Interviewer: The target is a GIY-YIG domain-containing protein from Desulfotomaculum copahuensis, possibly just one domain of it, and the binder is an 83-residue minibinder.

The target's sequence is MSYIVWKPIAERPRAYVFLGCEKQKNEKRSIYLGATPERAAARLRKLIGINDEYFHLVTELYRGRPGRKPQKSDQEKVIRSLLRLKARYKDEYVQSILEKALSDLGNNVAL

The starting binder's is DREFEEFLRSPEANELLRRQLRVMLRMVRRLASGPLDVNALMMDVVEEFNRAFGDYPGEVHRAAMRAMGRLWRRARRRRRRRQ

Co-folded model of the target and the binder:
């Protein structure tokens, strides 16, 4: 079974994946993914593609995060995400969905 | 879809997360019926989700990632049926 390990190297945690290695060779195989969950997820995607194992391992990449409460900056992160999606996907229906979502966020800031 | 909607109603999902997931659901449903590669689409959606919510508590993030995995499998199943 494949799994994620965050190694605390010099107080800078670094993510490794241990892919389902063949035990006949008696080898431990770990692959460095990166120092942030975002970079590690991108490297993992290149290694194994999008599949059930990928979704499981990405979930593990973020597992060790301490809980934090929602913050005002989260709304700005979502706005930037919607704008990036709007720039990338030009489908008219998707454009209307994204514009509506952006408008709704602007109207609900005070809430 | 039922499990996805149940997660969206749960106390673990805040209003901002619910809105983003619903937008992504609608995008995937629309674009997966077209010529786009479903896997490439889901990669974009997952990466944008993690940019915004990747530092949320692990339980919340795990539940959202399970929901997106279900979305991906459903989109892939629909594509196969039309082929």
């Amino acid at each position: 079974m494949s799994y994620i390990v965050w190694k605390p190297i010099a107080e800078r945690p670094r993510a490794y994946v241990f892919l389902g290695c063949e035990k006949q060779k008696n080898e431990k195989r770990s692959i460095y993914l990166g120092a942030t969950p975002e970079r590690a997820a991108a490297r993992l995607r290149k290694l194994i593609g999008i599949n059930d194992e990928y979704f499981h391992l990405v979930t593990e990449l973020y597992r060790g995060r301490p809980g934090r409460k929602p913050q005002k900056s989260d709304q700005e992160k979502v706005i930037r995400s919607l704008l990036r999606l709007k720039a990338r996907y030009k489908d008219e229906y998707v454009q209307s969905i994204l514009e509506k979502a952006l408008s709704d966020l602007g109207n609900n800031v005070a809430l | 879809d039922r499990e996805f909607e149940e997660f969206l109603r749960s106390p673990e999902a805040n209003e901002l997360l619910r809105r983003q997931l619903r937008v992504m659901l609608r995008m995937v449903r629309r674009l997966a019926s077209g010529p786009l590669d479903v896997n490439a689409l889901m990669m974009d959606v997952v990466e944008e989700f993690n940019r915004a919510f990747g530092d949320y508590p692990g339980e919340v993030h795990r539940a959202a990632m399970r929901a997106m995995g279900r979305l991906w499998r459903r989109a892939r199943r629909r594509r196969r049926r039309r082929q």

What is the site like?

Designer: It is mostly helical, with a loop from Arg63 to Gln71, and mixes charged and hydrophobic side chains. All the structures and effects here come from a prediction model, and real binding may differ.

Interviewer: Each candidate is compared with the parent, the best design so far. What about arginine 19 to lysine with arginine 62 to proline?

Designer: The pair is predicted to bind far more weakly, with no reliable pose. In the parent, Arg19 rests on the target's Leu105, and Arg62 on its Thr59. Proline lacks a backbone NH and may disrupt helix 4, though the two effects can't be separated.

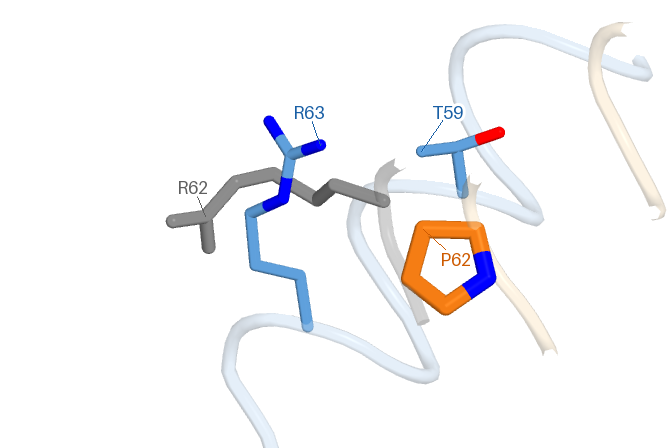
Arginine 62 to proline near the target's Thr59 and Arg63, with the old side chain gray, the new one orange and target residues blue. Only one of the repeated predictions is pictured each time, with dashes for its possible hydrogen bonds; the text counts only contacts that most of the models share.

Interviewer: And glutamate 47 to tryptophan?

Designer: Predicted binding is essentially unchanged, so the parent stays. This helix 3 position trades a salt bridge with the target's Arg45 for packing on its Ala42. The new contact may offset the lost one, or neither may matter much.

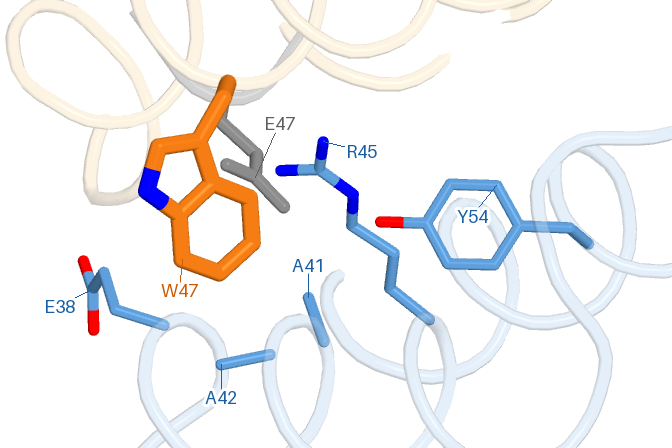
Glutamate 47 to tryptophan beside the target's Glu38, Ala41, Ala42, Arg45 and Tyr54.

Interviewer: What does methionine 27 to glutamate do?

Designer: It is predicted to impair binding severely, and the model finds no dependable placement. Met27, in helix 2, lies against the target's Leu85, Tyr89 and Val94. Burying a carboxylate in that hydrophobic patch probably costs water contacts that nothing replaces.

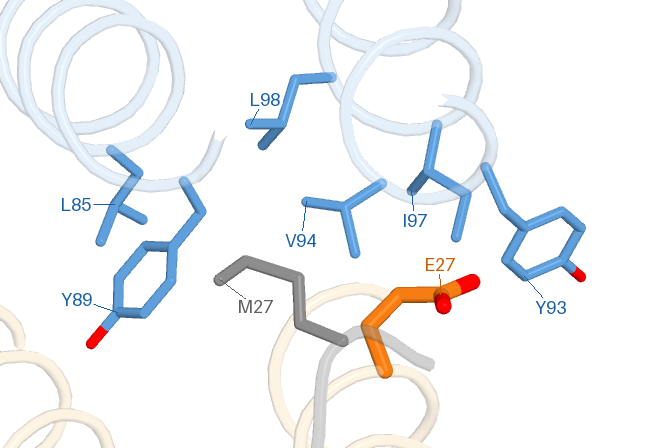
Methionine 27 to glutamate, laid onto the parent's pose, near the target's Leu85, Tyr89, Val94 and their neighbors.

Interviewer: How about tyrosine 56 to phenylalanine?

Designer: That candidate is predicted to bind much more weakly, and its pose is uncertain. Tyr56, in a binder loop, contacts the target's Arg68 and Asp74 and hydrogen bonds to the aspartate. Phenylalanine lacks only the hydroxyl, which suggests that bond helps anchor the loop.

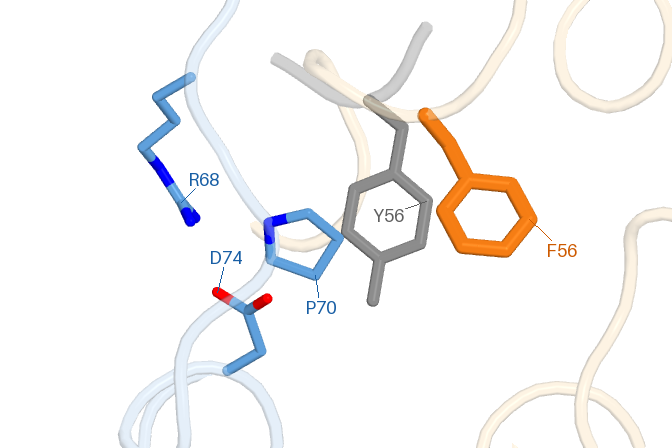
Tyrosine 56 to phenylalanine with the target's Arg68, Pro70 and Asp74.

Interviewer: What happens with arginine 26 to histidine?

Designer: It is predicted to improve binding and becomes the parent. Arg26, in helix 2, hydrogen bonds to the target's Tyr93 and leans on Ile97, whereas histidine only grazes them, so local contacts don't explain the gain. Farther away, the binder's Arg62 picks up a hydrogen bond to the backbone of the target's Thr59 and packs against its Tyr62.

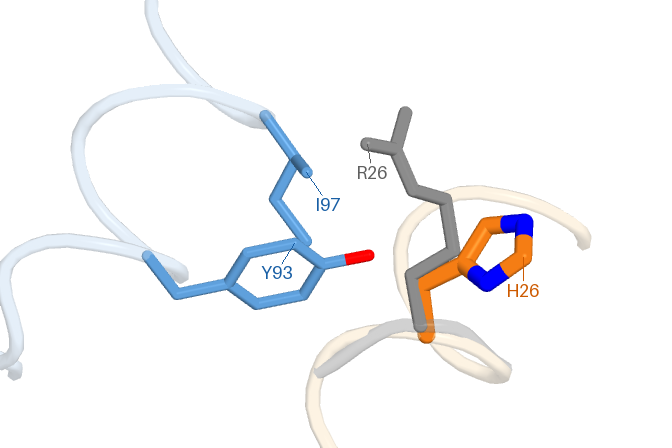
Arginine 26 to histidine next to the target's Tyr93 and Ile97.

Interviewer: Take aspartate 44 to glutamate with arginine 51 to tyrosine.

Designer: Together they are predicted to bind more weakly. Both are in helix 3. Glu44 keeps the salt bridge to the target's Arg88 but loses the hydrogen bond to its Tyr89, perhaps through being too long. Tyr51 removes a positive charge near the target's Arg84, yet makes no lasting contact. Either could be responsible.

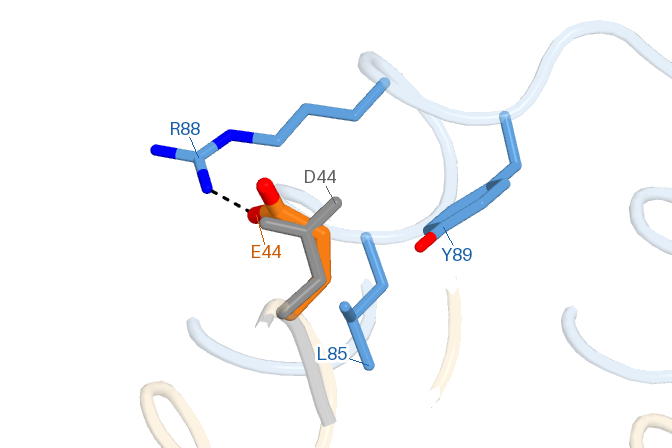
Aspartate 44 to glutamate by the target's Leu85, Arg88 and Tyr89.

Interviewer: And alanine 52 to leucine?

Designer: The prediction shows no real difference, and the parent is kept. Alanine only skims the target here, while leucine settles against its Lys77, Val78 and Ser81. However, the binder's Gln20 loses its hydrogen bond to that serine and the binder's Leu16 changes partners, so gains and losses may cancel.

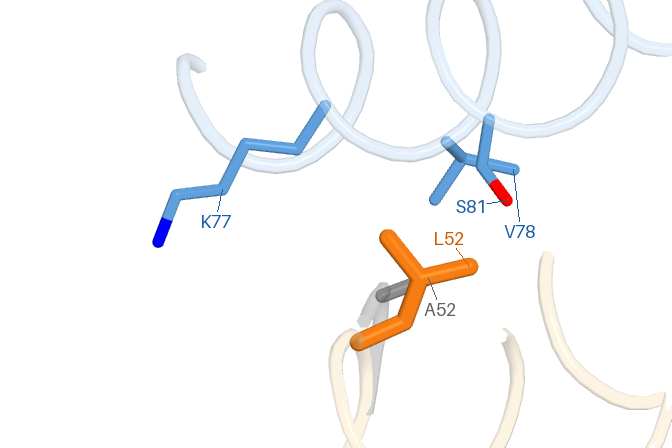
Alanine 52 to leucine against the target's Lys77, Val78 and Ser81.

Interviewer: How does valine 23 to glutamate fare?

Designer: It is predicted to bind far more weakly, without a trustworthy pose. Val23, in helix 2, only brushes the target's Leu82, Ile97, Leu98 and Ala101, but all are nonpolar. Even a loosely packed position seems a poor home for charge in those surroundings.

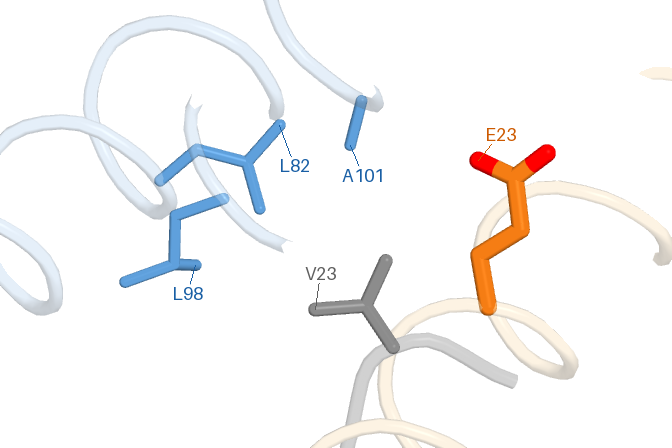
Valine 23 to glutamate, laid onto the parent's pose, facing the target's Leu82, Leu98 and Ala101.

Interviewer: What about glutamate 48 to lysine?

Designer: This substitution is predicted to impair binding greatly, leaving the binder's position unresolved. From helix 3, Glu48 hydrogen bonds to the target's Ser81, sits against Leu85 and forms a salt bridge with Arg84. Lysine would probably turn that attraction into repulsion.

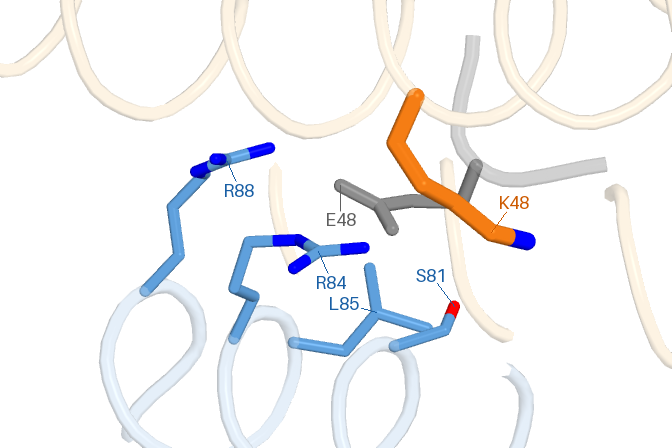
Glutamate 48 to lysine, laid onto the parent's pose, near the target's Ser81, Arg84, Leu85 and Arg88.

Interviewer: And aspartate 55 to glycine with glycine 58 to serine?

Designer: The candidate is predicted to bind much more weakly, and no convincing complex emerges. The binder's Asp55 holds the target's Arg68 by a salt bridge and a backbone hydrogen bond, while Gly58, in helix 4, pairs its backbone with the target's Arg65. Losing the charge and altering backbone flexibility could loosen this loop contact, but neither substitution is isolated.

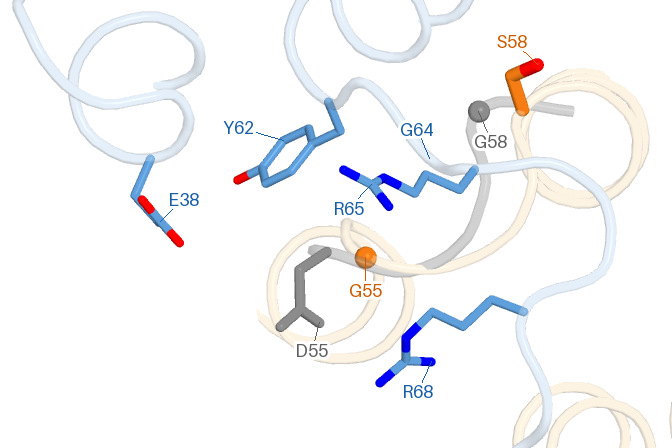
Aspartate 55 to glycine and glycine 58 to serine, with the target's Glu38, Tyr62, Gly64, Arg65 and Arg68.

Interviewer: Consider arginine 19 to alanine with glutamate 47 to glutamine.

Designer: These are predicted to impair binding sharply, with no reliable pose. Arg19 lightly touches the target's Asp104, Leu105 and Asn108, and Glu47 pairs with its Arg45. Tryptophan gives up that salt bridge without apparent cost, so Arg19 may matter more than its contacts suggest. Still, glutamine may lack tryptophan's compensating packing, so the cause stays open.

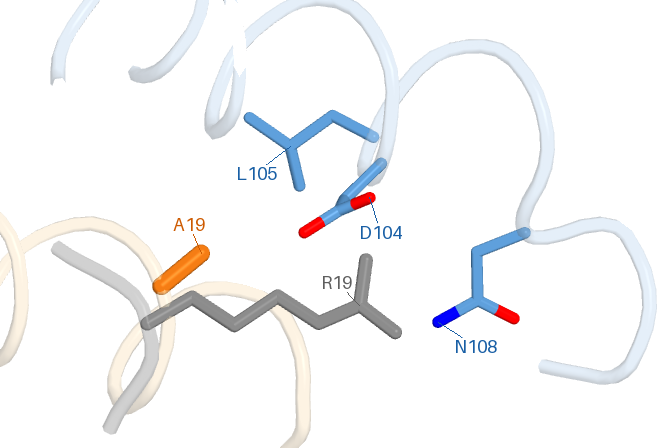
Arginine 19 to alanine near the target's Asp104, Leu105 and Asn108.

Interviewer: What comes of leucine 31 to phenylalanine with glycine 54 to alanine?

Designer: This candidate is predicted to bind more tightly, and both substitutions carry forward. Phe31, in helix 2, keeps leucine's contacts with the target's Tyr89 and Val94 but leaves its charged Asp91. In the loop, Gly54's backbone hydrogen bond to the target's Arg65 gives way to a faint contact between Ala54 and the target's Glu38. The ring may suit the hydrophobic patch, or alanine may stiffen the loop; the credit can't be assigned.

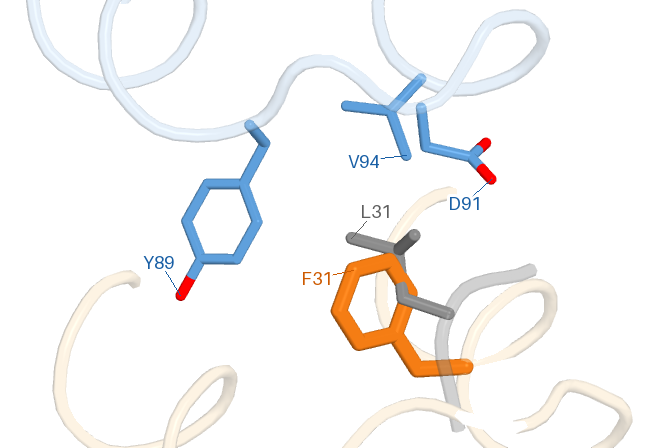
Leucine 31 to phenylalanine with the target's Tyr89, Asp91 and Val94.

Interviewer: How about tyrosine 56 to leucine?

Designer: It is predicted to bind far more weakly, and the model cannot place it with confidence. In this parent, Tyr56 lies against the target's Pro70 and Asp74, still hydrogen bonding to the latter. Leucine offers neither the hydroxyl nor the flat ring, and probably can't replace either interaction.

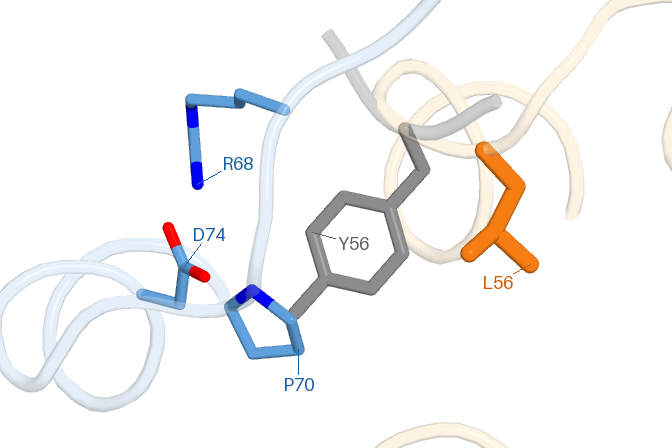
Tyrosine 56 to leucine, laid onto the parent's pose, by the target's Arg68, Pro70 and Asp74.

Interviewer: And asparagine 39 to aspartate with glycine 58 to serine?

Designer: They are predicted to impair binding. Asp39, in helix 3, moves closer to the target's Ile50, bringing charge against a nonpolar side chain. Ser58 contacts the target's Tyr62 and Arg63 but loses glycine's backbone bond to Arg65. Either change could account for the result.

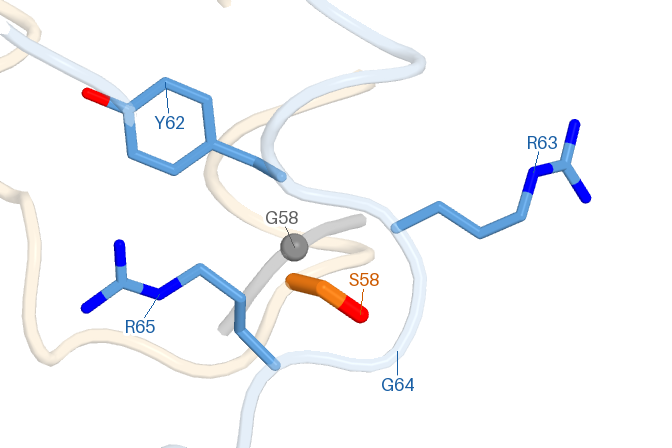
Glycine 58 to serine beside the target's Tyr62, Arg63, Gly64 and Arg65.

Interviewer: What does aspartate 44 to valine do?

Designer: With valine, the binder is predicted to bind much more weakly. It still touches the target's Arg88, but loses the salt bridge there and both the hydrogen bond and packing with the target's Tyr89. Since glutamate also misses that hydrogen bond, aspartate's charge and short reach may both count.

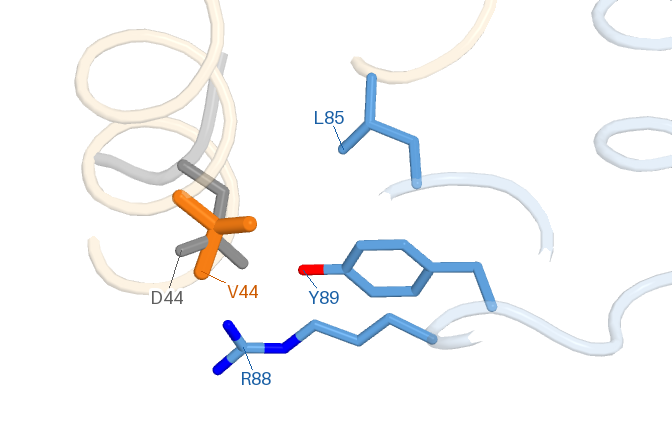
Aspartate 44 to valine near the target's Leu85, Arg88 and Tyr89.

Interviewer: What about tyrosine 56 to phenylalanine in the current parent?

Designer: It is predicted to impair binding, though less drastically than in the starting design. The ring remains against the target's Pro70 and Asp74, but the hydrogen bond disappears. Alongside the leucine result, that suggests the ring and the hydroxyl each contribute.

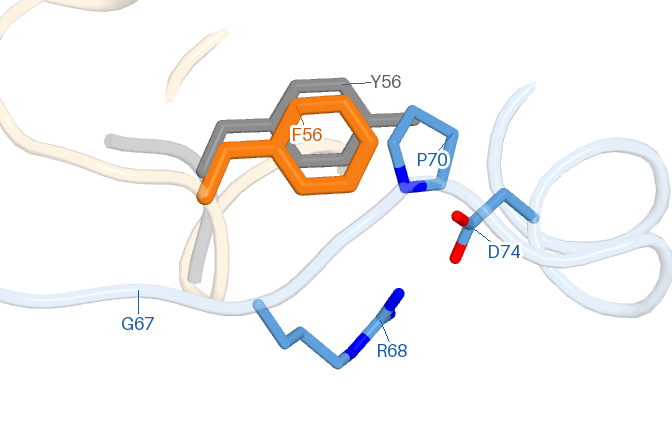
Tyrosine 56 to phenylalanine with the target's Gly67, Arg68, Pro70 and Asp74.

Interviewer: And glycine 34 to leucine?

Designer: That is predicted to bind more tightly, and it is kept. Gly34, in the loop after helix 2, has no stable contact, whereas leucine reaches the target's Tyr93 and Ile97, probably burying more hydrophobic surface. Contacts shift elsewhere too: the binder's Asn14 gains a hydrogen bond to the backbone of the target's Pro70, while Gln20 loses its bond to the target's Ser81.

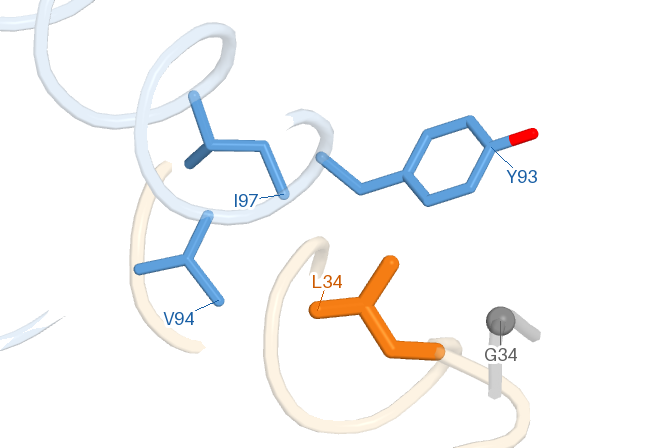
Glycine 34 to leucine, with the old binder laid onto the new pose, beside the target's Tyr93, Val94 and Ile97.

Interviewer: Which design comes out best overall?

Designer: That one, carrying His26, Phe31, Leu34 and Ala54. It is predicted to bind far more tightly than the starting design, and the model is confident of its interface.

Its sequence is DREFEEFLRSPEANELLRRQLRVMLHMVRRFASLPLDVNALMMDVVEEFNRAFADYPGEVHRAAMRAMGRLWRRARRRRRRRQ

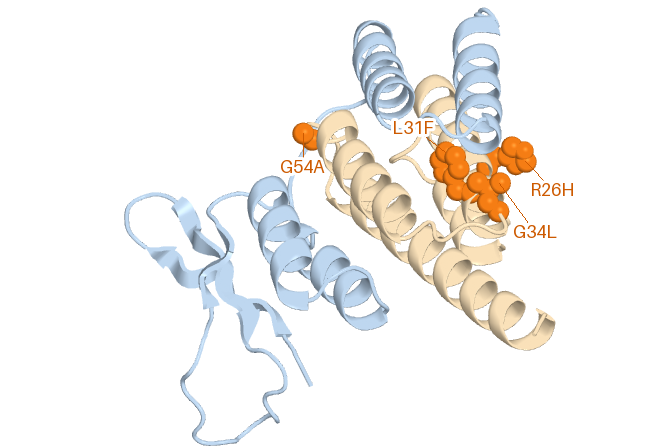
The whole final complex, with the target pale blue, the binder pale orange and side chains that differ from the start as orange spheres.

Interviewer: So what does this target want from a binder?

Designer: The predictions favor nonpolar side chains at binder positions 23, 27, 31 and 34, covering the target's hydrophobic face from Leu82 and Tyr93 through Leu105. On helix 3, they favor aspartate at 44 for the target's Arg88 and Tyr89, and glutamate at 48 for its Ser81 and Arg84. At 56 they favor tyrosine, with its ring on the target's Pro70 and its hydroxyl bonded to Asp74.

Histidine is preferred to arginine at 26, for unclear reasons, while 47 accommodates tryptophan and 52 leucine. The binder's Asp55 and Gly58, which hold the target's loop, look worth keeping, as do Arg19 and Arg62, though that evidence comes only from paired substitutions. The clearest things to avoid, by these predictions, are negative charge at 23 or 27, positive charge at 48, and losing the carboxylate at 44 or the hydroxyl at 56.